# Fitting a minibinder to a Peptidase M15C domain-containing protein

The binder covers a surface of the Peptidase M15C domain-containing protein formed by a helix near the start of the target chain and the neighbouring strands and loops. It is a helical minibinder of 78 residues, and it meets this surface mainly with its first two helices.

The target sequence is: MTRVEFTRKLVQLAMEMIQAGERFFFDYLKRSDEEQFRLFKKGRKQLPDGTWVIEDKSKVVTYIDGIHKKGKHQRGLAVDIYFVNEDGTLCWDRAKYEYWHKRWEELGGRPMISWDLVHFEG

The starting binder is: KLTKEEKEELRKARRRAKMRKKVLKGFKAILELLDEPEDKGENDESVNKIQIIFAQFMIAFFVGFDKDGDVDFELLLR

Predicted structure:
Amino acid sequence: MTRVEFTRKLVQLAMEMIQAGERFFFDYLKRSDEEQFRLFKKGRKQLPDGTWVIEDKSKVVTYIDGIHKKGKHQRGLAVDIYFVNEDGTLCWDRAKYEYWHKRWEELGGRPMISWDLVHFEG
Amino acid sequence: KLTKEEKEELRKARRRAKMRKKVLKGFKAILELLDEPEDKGENDESVNKIQIIFAQFMIAFFVGFDKDGDVDFELLLR
């Protein structure tokens, strides 16, 4: 999927969510290599030889270092969509994410990743 | 007859509907830009500009909710 196709499908999805009355926002549409590497460092420490190892697995957020591997966010082919409750807190209702992921698939997007509800990719 | 509270809720609903309509019109214009042959669509700079415009409309949509006090911006902007 090209970035143009991804953007078109994402705009279409956003229009459907707005028309349905959903409360939501997007995280970054394209992530820099520097930002991806910053995320990779979370939960890790650098050894004297320069390699990075997991120090606290509970703080690890990605296995993609942004330098030797590039994720779909860096290629501009993924977005994180966060739904919001009426009280302003983040919504983690799995059924709501499943519903909009199904719509995303019908528009030509990839299926939901079961452990990453907010991640929509092309 | 509507109470003062009911009239205020109706005014809020009308404002949100007006903002939603403007944002949807903006999204339709973005779709037309993505379909223009001269824009090519594969140029990173051109796509970046279109995505910035899209993000601006998303911010306007989201600010519409905050104006009614429905959103914790500190939590969401972290």

Every structure and outcome here comes from computation, not from laboratory measurement. Each variant is built on the running best and compared with it, and all replacements are in the binder.

## 1. Lys28Trp

Is Lys28Trp a predicted gain or loss for binding? A large loss. Lys28, in the first helix, lies against the target's Met15. With tryptophan there, the binder has no reliable placement, so no new contacts can be read. Perhaps a rigid double ring cannot fit where a flexible lysine does. The starting design remains the running best.

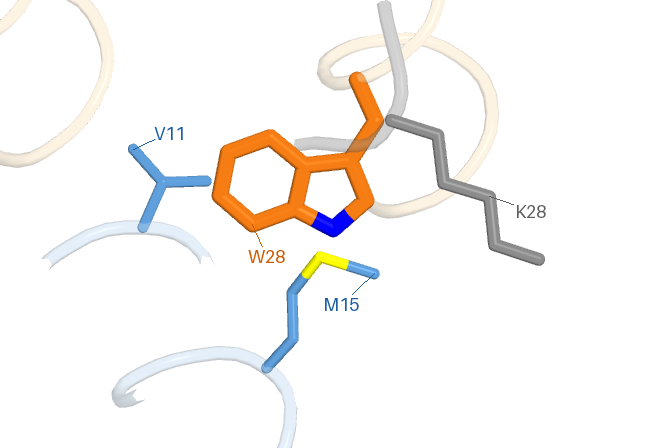
Lys28Trp, overlaid on the earlier pose near target Val11 and Met15, with the old side chain gray, the new one orange and target residues blue. Throughout, dashed lines are the polar contacts of just the one model drawn; the discussion ignores those that don't recur across predictions.

## 2. Phe65Val

Does Phe65Val tighten or loosen the modelled complex? It loosens it greatly. Phe65, in the second helix, rests on the target's Arg23, and the valine variant yields no trustworthy pose. Valine has less reach, but the contacts cannot show whether that is the cause. Phe65 stays.

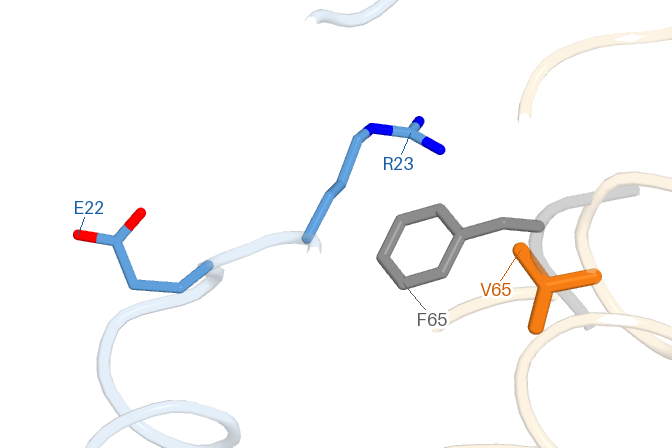
Phe65Val beside target Glu22 and Arg23.

## 3. Phe61Tyr

Should Phe61Tyr be considered a downgrade from the running best? No, it is a predicted upgrade. In the second helix, Phe61 sits against the target's Ile18 and Phe24. Tyrosine keeps that packing and adds a hydrogen bond to the backbone of target Glu22. Its hydroxyl probably suits a spot where hydrophobic surface meets a polar loop. Tyr61 is carried forward.

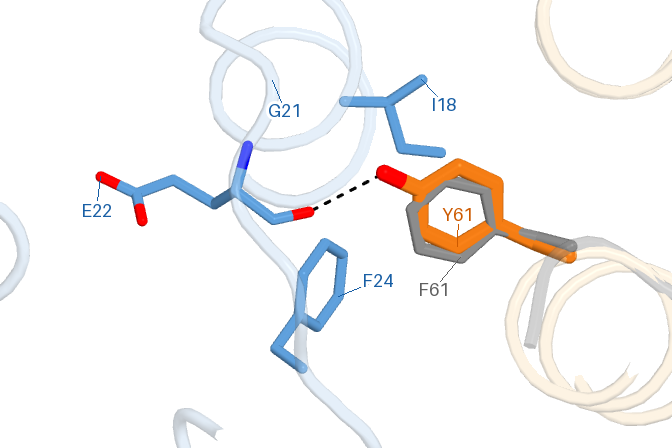
Phe61Tyr among target Ile18, Gly21, Glu22 and Phe24.

## 4. Asn48Asp + Met58Val

Would Asn48Asp + Met58Val be a gain or a loss for predicted binding? A gain. Both positions lie in the second helix. Asn48 hydrogen-bonds to the target's Arg3, whereas the negatively charged Asp48 forms salt bridges with target Arg3 and Lys30. The smaller Val58 retains methionine's contact with target Phe24 and Phe26.

Nearby, binder Asp44 gains a hydrogen bond to the backbone of target Arg3, and binder Gln51 settles against target Thr7. Charge pairing is a plausible explanation, but neither replacement is tested alone. Both are kept.

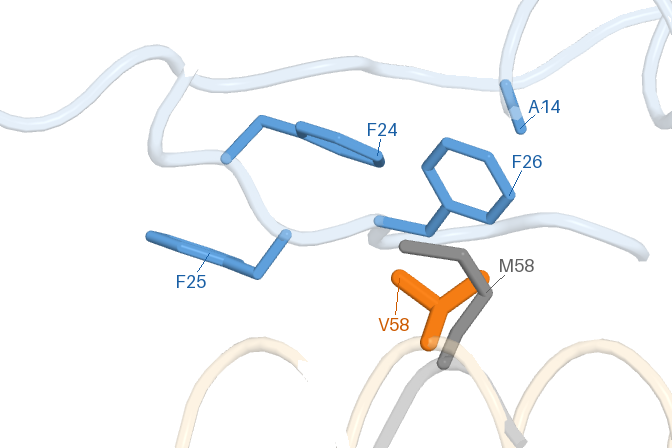
Met58Val with target Ala14, Phe24, Phe25 and Phe26.

## 5. Asp48Ser + Tyr61Asp

In the computed complex, does Asp48Ser + Tyr61Asp tighten or loosen the fit? It loosens it. Ser48 offers a hydrogen bond to target Arg3 in place of the salt bridges. Asp61 still meets target Ile18 but gives up Phe24 and the Glu22 backbone. The binder's Phe62 and Phe65 also part from target Phe24 and Arg23, respectively. Lost charge pairing, the lost ring or both could be responsible, and the pair is dropped.

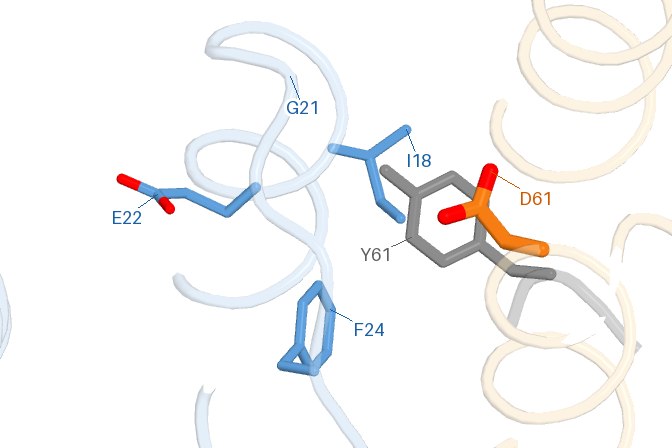
Tyr61Asp near target Ile18, Gly21, Glu22 and Phe24.

## 6. Phe54Met + Phe62Tyr

Is Phe54Met + Phe62Tyr expected to be a downgrade? Yes, a large one. Phe54, in the second helix, nestles among target Leu10, Val11, Ala14 and Phe26; methionine trades Ala14 for Leu29. Further along, Phe62 touches target Phe24, Phe25 and Val84, while tyrosine keeps only Val84.

A new hydrogen bond from binder Arg20 to the target's Ile18 backbone and a salt bridge from binder Asp66 to target Arg23 do not compensate. This hydrophobic patch may prefer plain aromatic rings, though the two effects cannot be separated. Both phenylalanines stay.

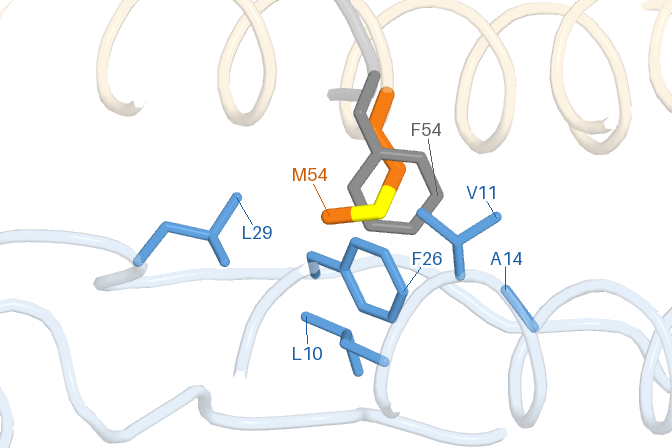
Phe54Met among target Leu10, Val11, Ala14, Phe26 and Leu29.

## 7. Pro37Val

Does the prediction make Pro37Val a gain or a loss? A gain. Pro37, late in the first helix, has no consistent contact with the target, and valine only grazes target Val4. However, the adjacent binder Glu38 now leans on that valine and forms a salt bridge with target Arg8. Removing proline's backbone constraint may let this stretch settle closer, so the benefit is probably indirect. Val37 joins the running best.

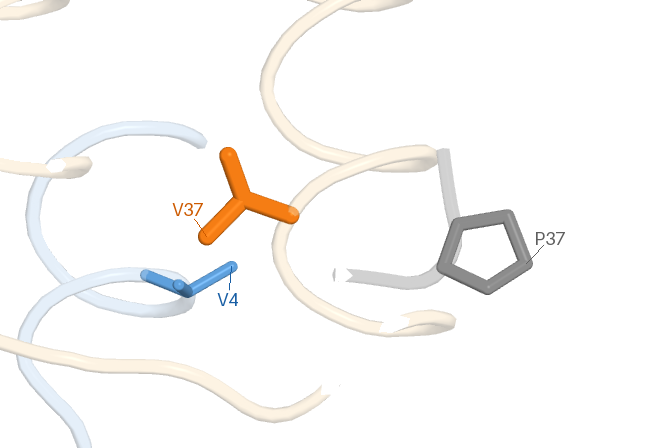
Pro37Val near target Val4, with the old binder overlaid on the new pose.

## 8. Leu10Lys + Asp66Gln

Is the modelled complex tighter or looser with Leu10Lys + Asp66Gln? Neither; it holds about as well. Binder position 10, in the first helix, has no lasting target contact with either side chain. In the second helix, Asp66 skims target Arg23, and glutamine skims Arg23 and Val84. Such marginal contacts probably contribute little, and neither replacement is adopted.

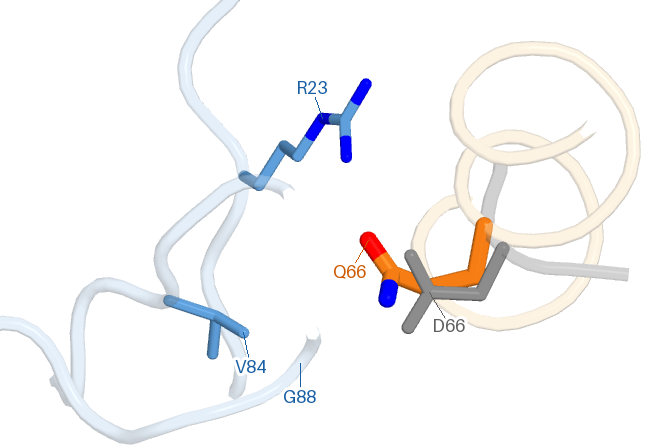
Asp66Gln near target Arg23, Val84 and Gly88.

## 9. Asp66Gln

Is Asp66Gln alone a predicted downgrade? No, essentially a lateral move. This time glutamine makes no persistent contact, losing even the light touch on target Arg23. A negative charge seems unnecessary here, and comparison with the previous variant suggests that Leu10Lys matters little too. The running best keeps Asp66.

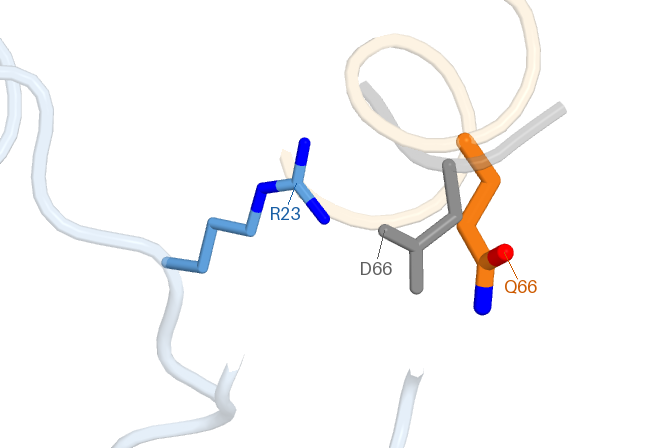
Asp66Gln beside target Arg23.

## 10. Glu38His

Would Glu38His bring a gain or a loss in computed binding? A loss. Glu38, in the first helix, lies against target Val4 and pairs with Arg8, although it also sits near the like-charged target Glu5. Histidine only brushes Val4 and forms no salt bridge. The attraction and packing apparently outweigh any repulsion, so Glu38 remains.

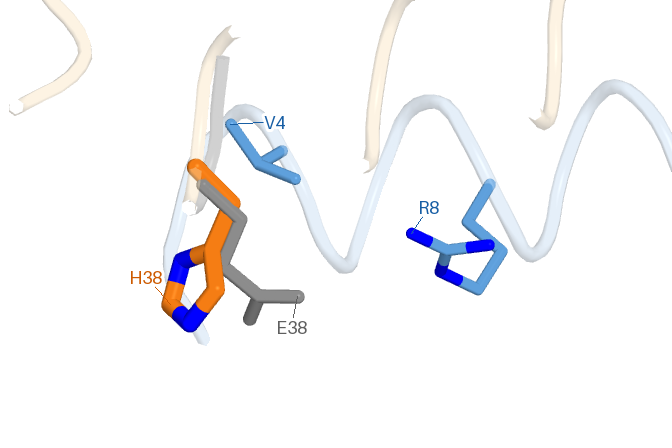
Glu38His with target Val4 and Arg8.

## 11. Asp44Gly

Does Asp44Gly tighten or loosen the predicted complex? It loosens it. Asp44, early in the second helix, forms a salt bridge with target Arg3, which glycine scarcely reaches. Farther away, binder Phe62 loses contact with target Phe24. The missing charge is a likely cause, and glycine's flexibility may also unsettle the helix. Asp44 is retained.

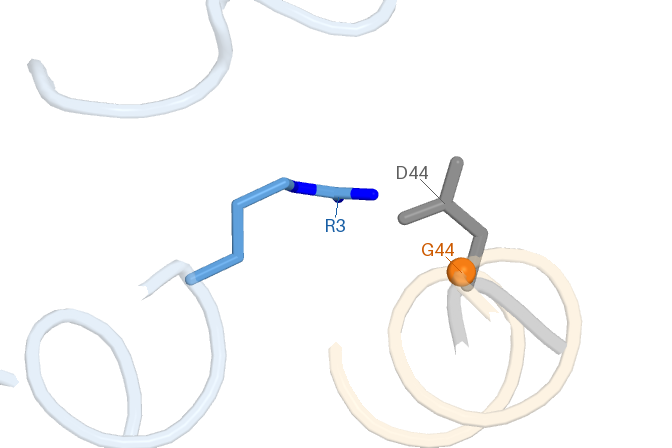
Asp44Gly beside target Arg3.

## 12. Glu42Asp

Should we count Glu42Asp as a downgrade? No, the prediction is about level. From the loop between the first two helices, Glu42 hydrogen-bonds to the backbone of target Arg3 and Val4 and rests against Val4. The shorter aspartate sustains none of this, and binder Gln51 loses its contact with target Leu29. The contacts do not explain why this costs so little. Glu42 stays.

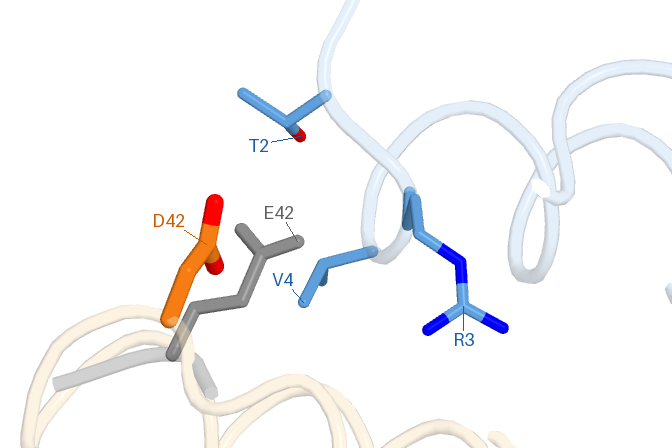
Glu42Asp near target Thr2, Arg3 and Val4.

## 13. Arg20Lys

For predicted binding, is Arg20Lys a gain or a loss? Neither one. Both long, basic side chains reach from the first helix to lie against target Ile18. Binder Phe62 gains contact with that isoleucine as binder Phe27 loses it, and Tyr61 lets go of target Phe24 and the Glu22 backbone. These shifts may offset each other, and they caution against treating the tyrosine's hydrogen bond as indispensable. The running best is unchanged.

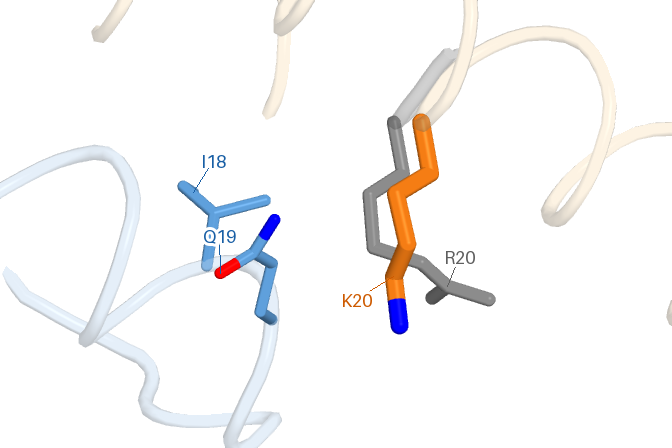
Arg20Lys beside target Ile18 and Gln19.

## 14. Ile59Ser + Phe65Val

Does Ile59Ser + Phe65Val make the modelled complex tighter or looser? Neither, to any clear degree. Position 59, in the second helix, has no stable target contact before or after, and Val65 only faintly touches the target Arg23 on which phenylalanine rests.

Yet Phe65Val alone causes a large predicted loss in the starting design. The replacements adopted since may make the ring dispensable, or Ser59 may compensate; this variant cannot tell us which. The pair is not carried forward.

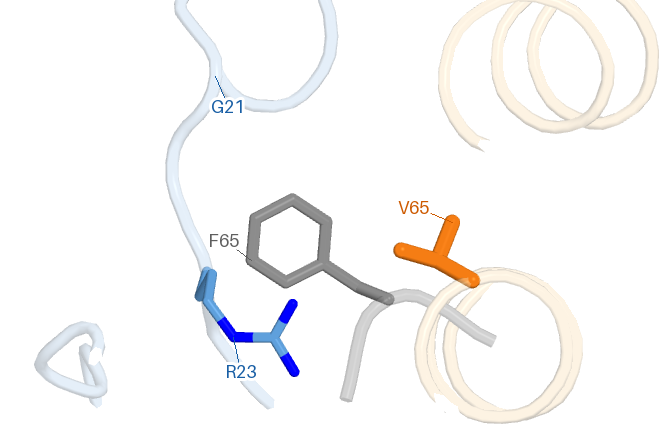
Phe65Val near target Gly21 and Arg23.

## 15. Asp48Glu + Tyr61Leu

Is Asp48Glu + Tyr61Leu a downgrade in the prediction? Yes, it is. The longer Glu48 touches target Arg3 and Lys30 but keeps a salt bridge only with Arg3. Leu61 holds none of the tyrosine's contacts.

Elsewhere, binder Val23 meets target Ile18, binder Val47 meets target Val4 as Leu34 leaves it, and binder Gln51 bonds to the target's Gly76 backbone. Binder Glu38 also moves away from target Glu5. Keeping an acid at 48 and a hydrophobic residue at 61 is apparently not enough, though either replacement could cause the loss. Both are set aside.

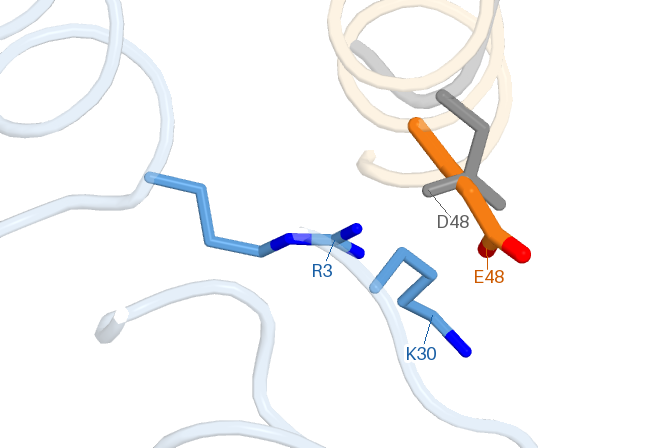
Asp48Glu with target Arg3 and Lys30.

## 16. Asp44Lys + Gln51Pro

Would Asp44Lys + Gln51Pro be a computed gain or loss? A large loss, with no dependable pose to inspect. Lysine puts a positive charge where Asp44 pairs with target Arg3. Proline, which tends to disrupt helices, replaces a glutamine that hydrogen-bonds to target Arg3 and Thr7 and touches Leu29. Either could plausibly upset the second helix's fit, and neither is kept.

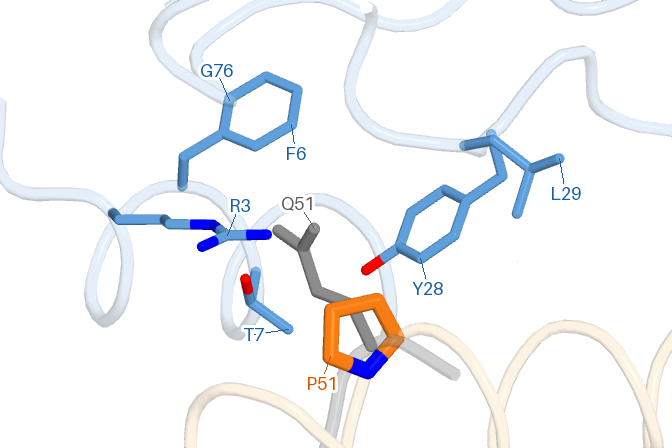
Gln51Pro with target Arg3, Phe6, Thr7, Tyr28, Leu29 and Gly76.

## 17. Val23Gln + Val58Asp

Does Val23Gln + Val58Asp tighten or loosen the computed complex? It loosens it greatly. Binder position 23, in the first helix, just grazes target Ile18 with either residue. Asp58 gives up valine's contact with target Phe24 and Phe26 and only brushes Phe25.

Binder Tyr61 loses its hydrogen bond, and Phe62 leaves target Phe24. Gln51 gains a bond to the target's Gly76 backbone and Glu38 moves away from target Glu5, without rescuing the result. A charge facing aromatic rings is the likelier problem, though it is not tested alone. The pair is discarded.

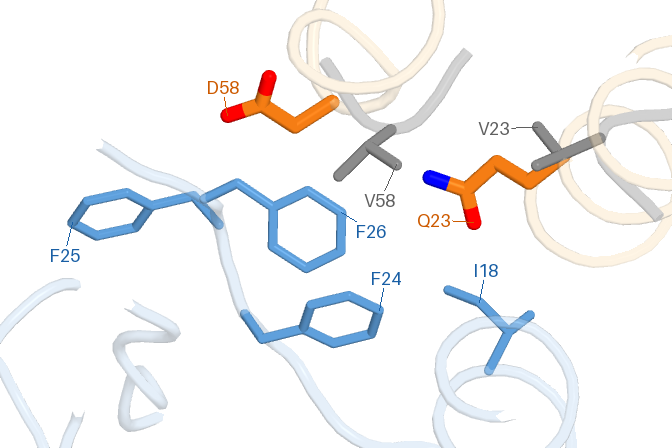
Val23Gln + Val58Asp with target Ile18, Phe24, Phe25 and Phe26.

## What this target wants from a binder

The best design overall carries Pro37Val + Asn48Asp + Met58Val + Phe61Tyr. Its modelled interface is confident, and it is predicted to bind far better than the starting design.

Its sequence is: KLTKEEKEELRKARRRAKMRKKVLKGFKAILELLDEVEDKGENDESVDKIQIIFAQFVIAYFVGFDKDGDVDFELLLR

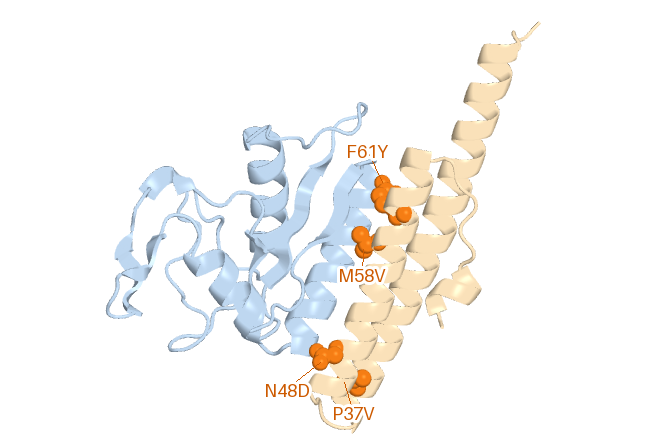
The final complex, with the target pale blue, the binder pale orange and side chains that differ from the start as orange spheres.

The predictions favor hydrophobic side chains over the patch formed by target Val11, Ala14, Met15, Ile18 and Phe24 to Phe26. The binder supplies phenylalanines at 54 and 62, valine at 58 and a ring at 61, preferably tyrosine. Binder Leu24, Phe27, Leu31 and Leu34 also line the target helix, although they are never varied here.

Around the target's basic residues, the predictions favor acids: binder Glu38 for Arg8, Asp44 for Arg3, and Asp48 for Arg3 and Lys30. Binder Gln51 adds hydrogen bonds, and valine does better than proline at 37. Binder positions 10, 20, 42 and 66 tolerate the replacements tried, while the need for Phe65 depends on the rest of the design.

The predictions argue against tryptophan at binder position 28 and against replacing the acids at 38 or 44. From paired replacements, and so less certainly, they also discourage aspartate at 58 or 61, proline at 51, and changing both phenylalanines at 54 and 62.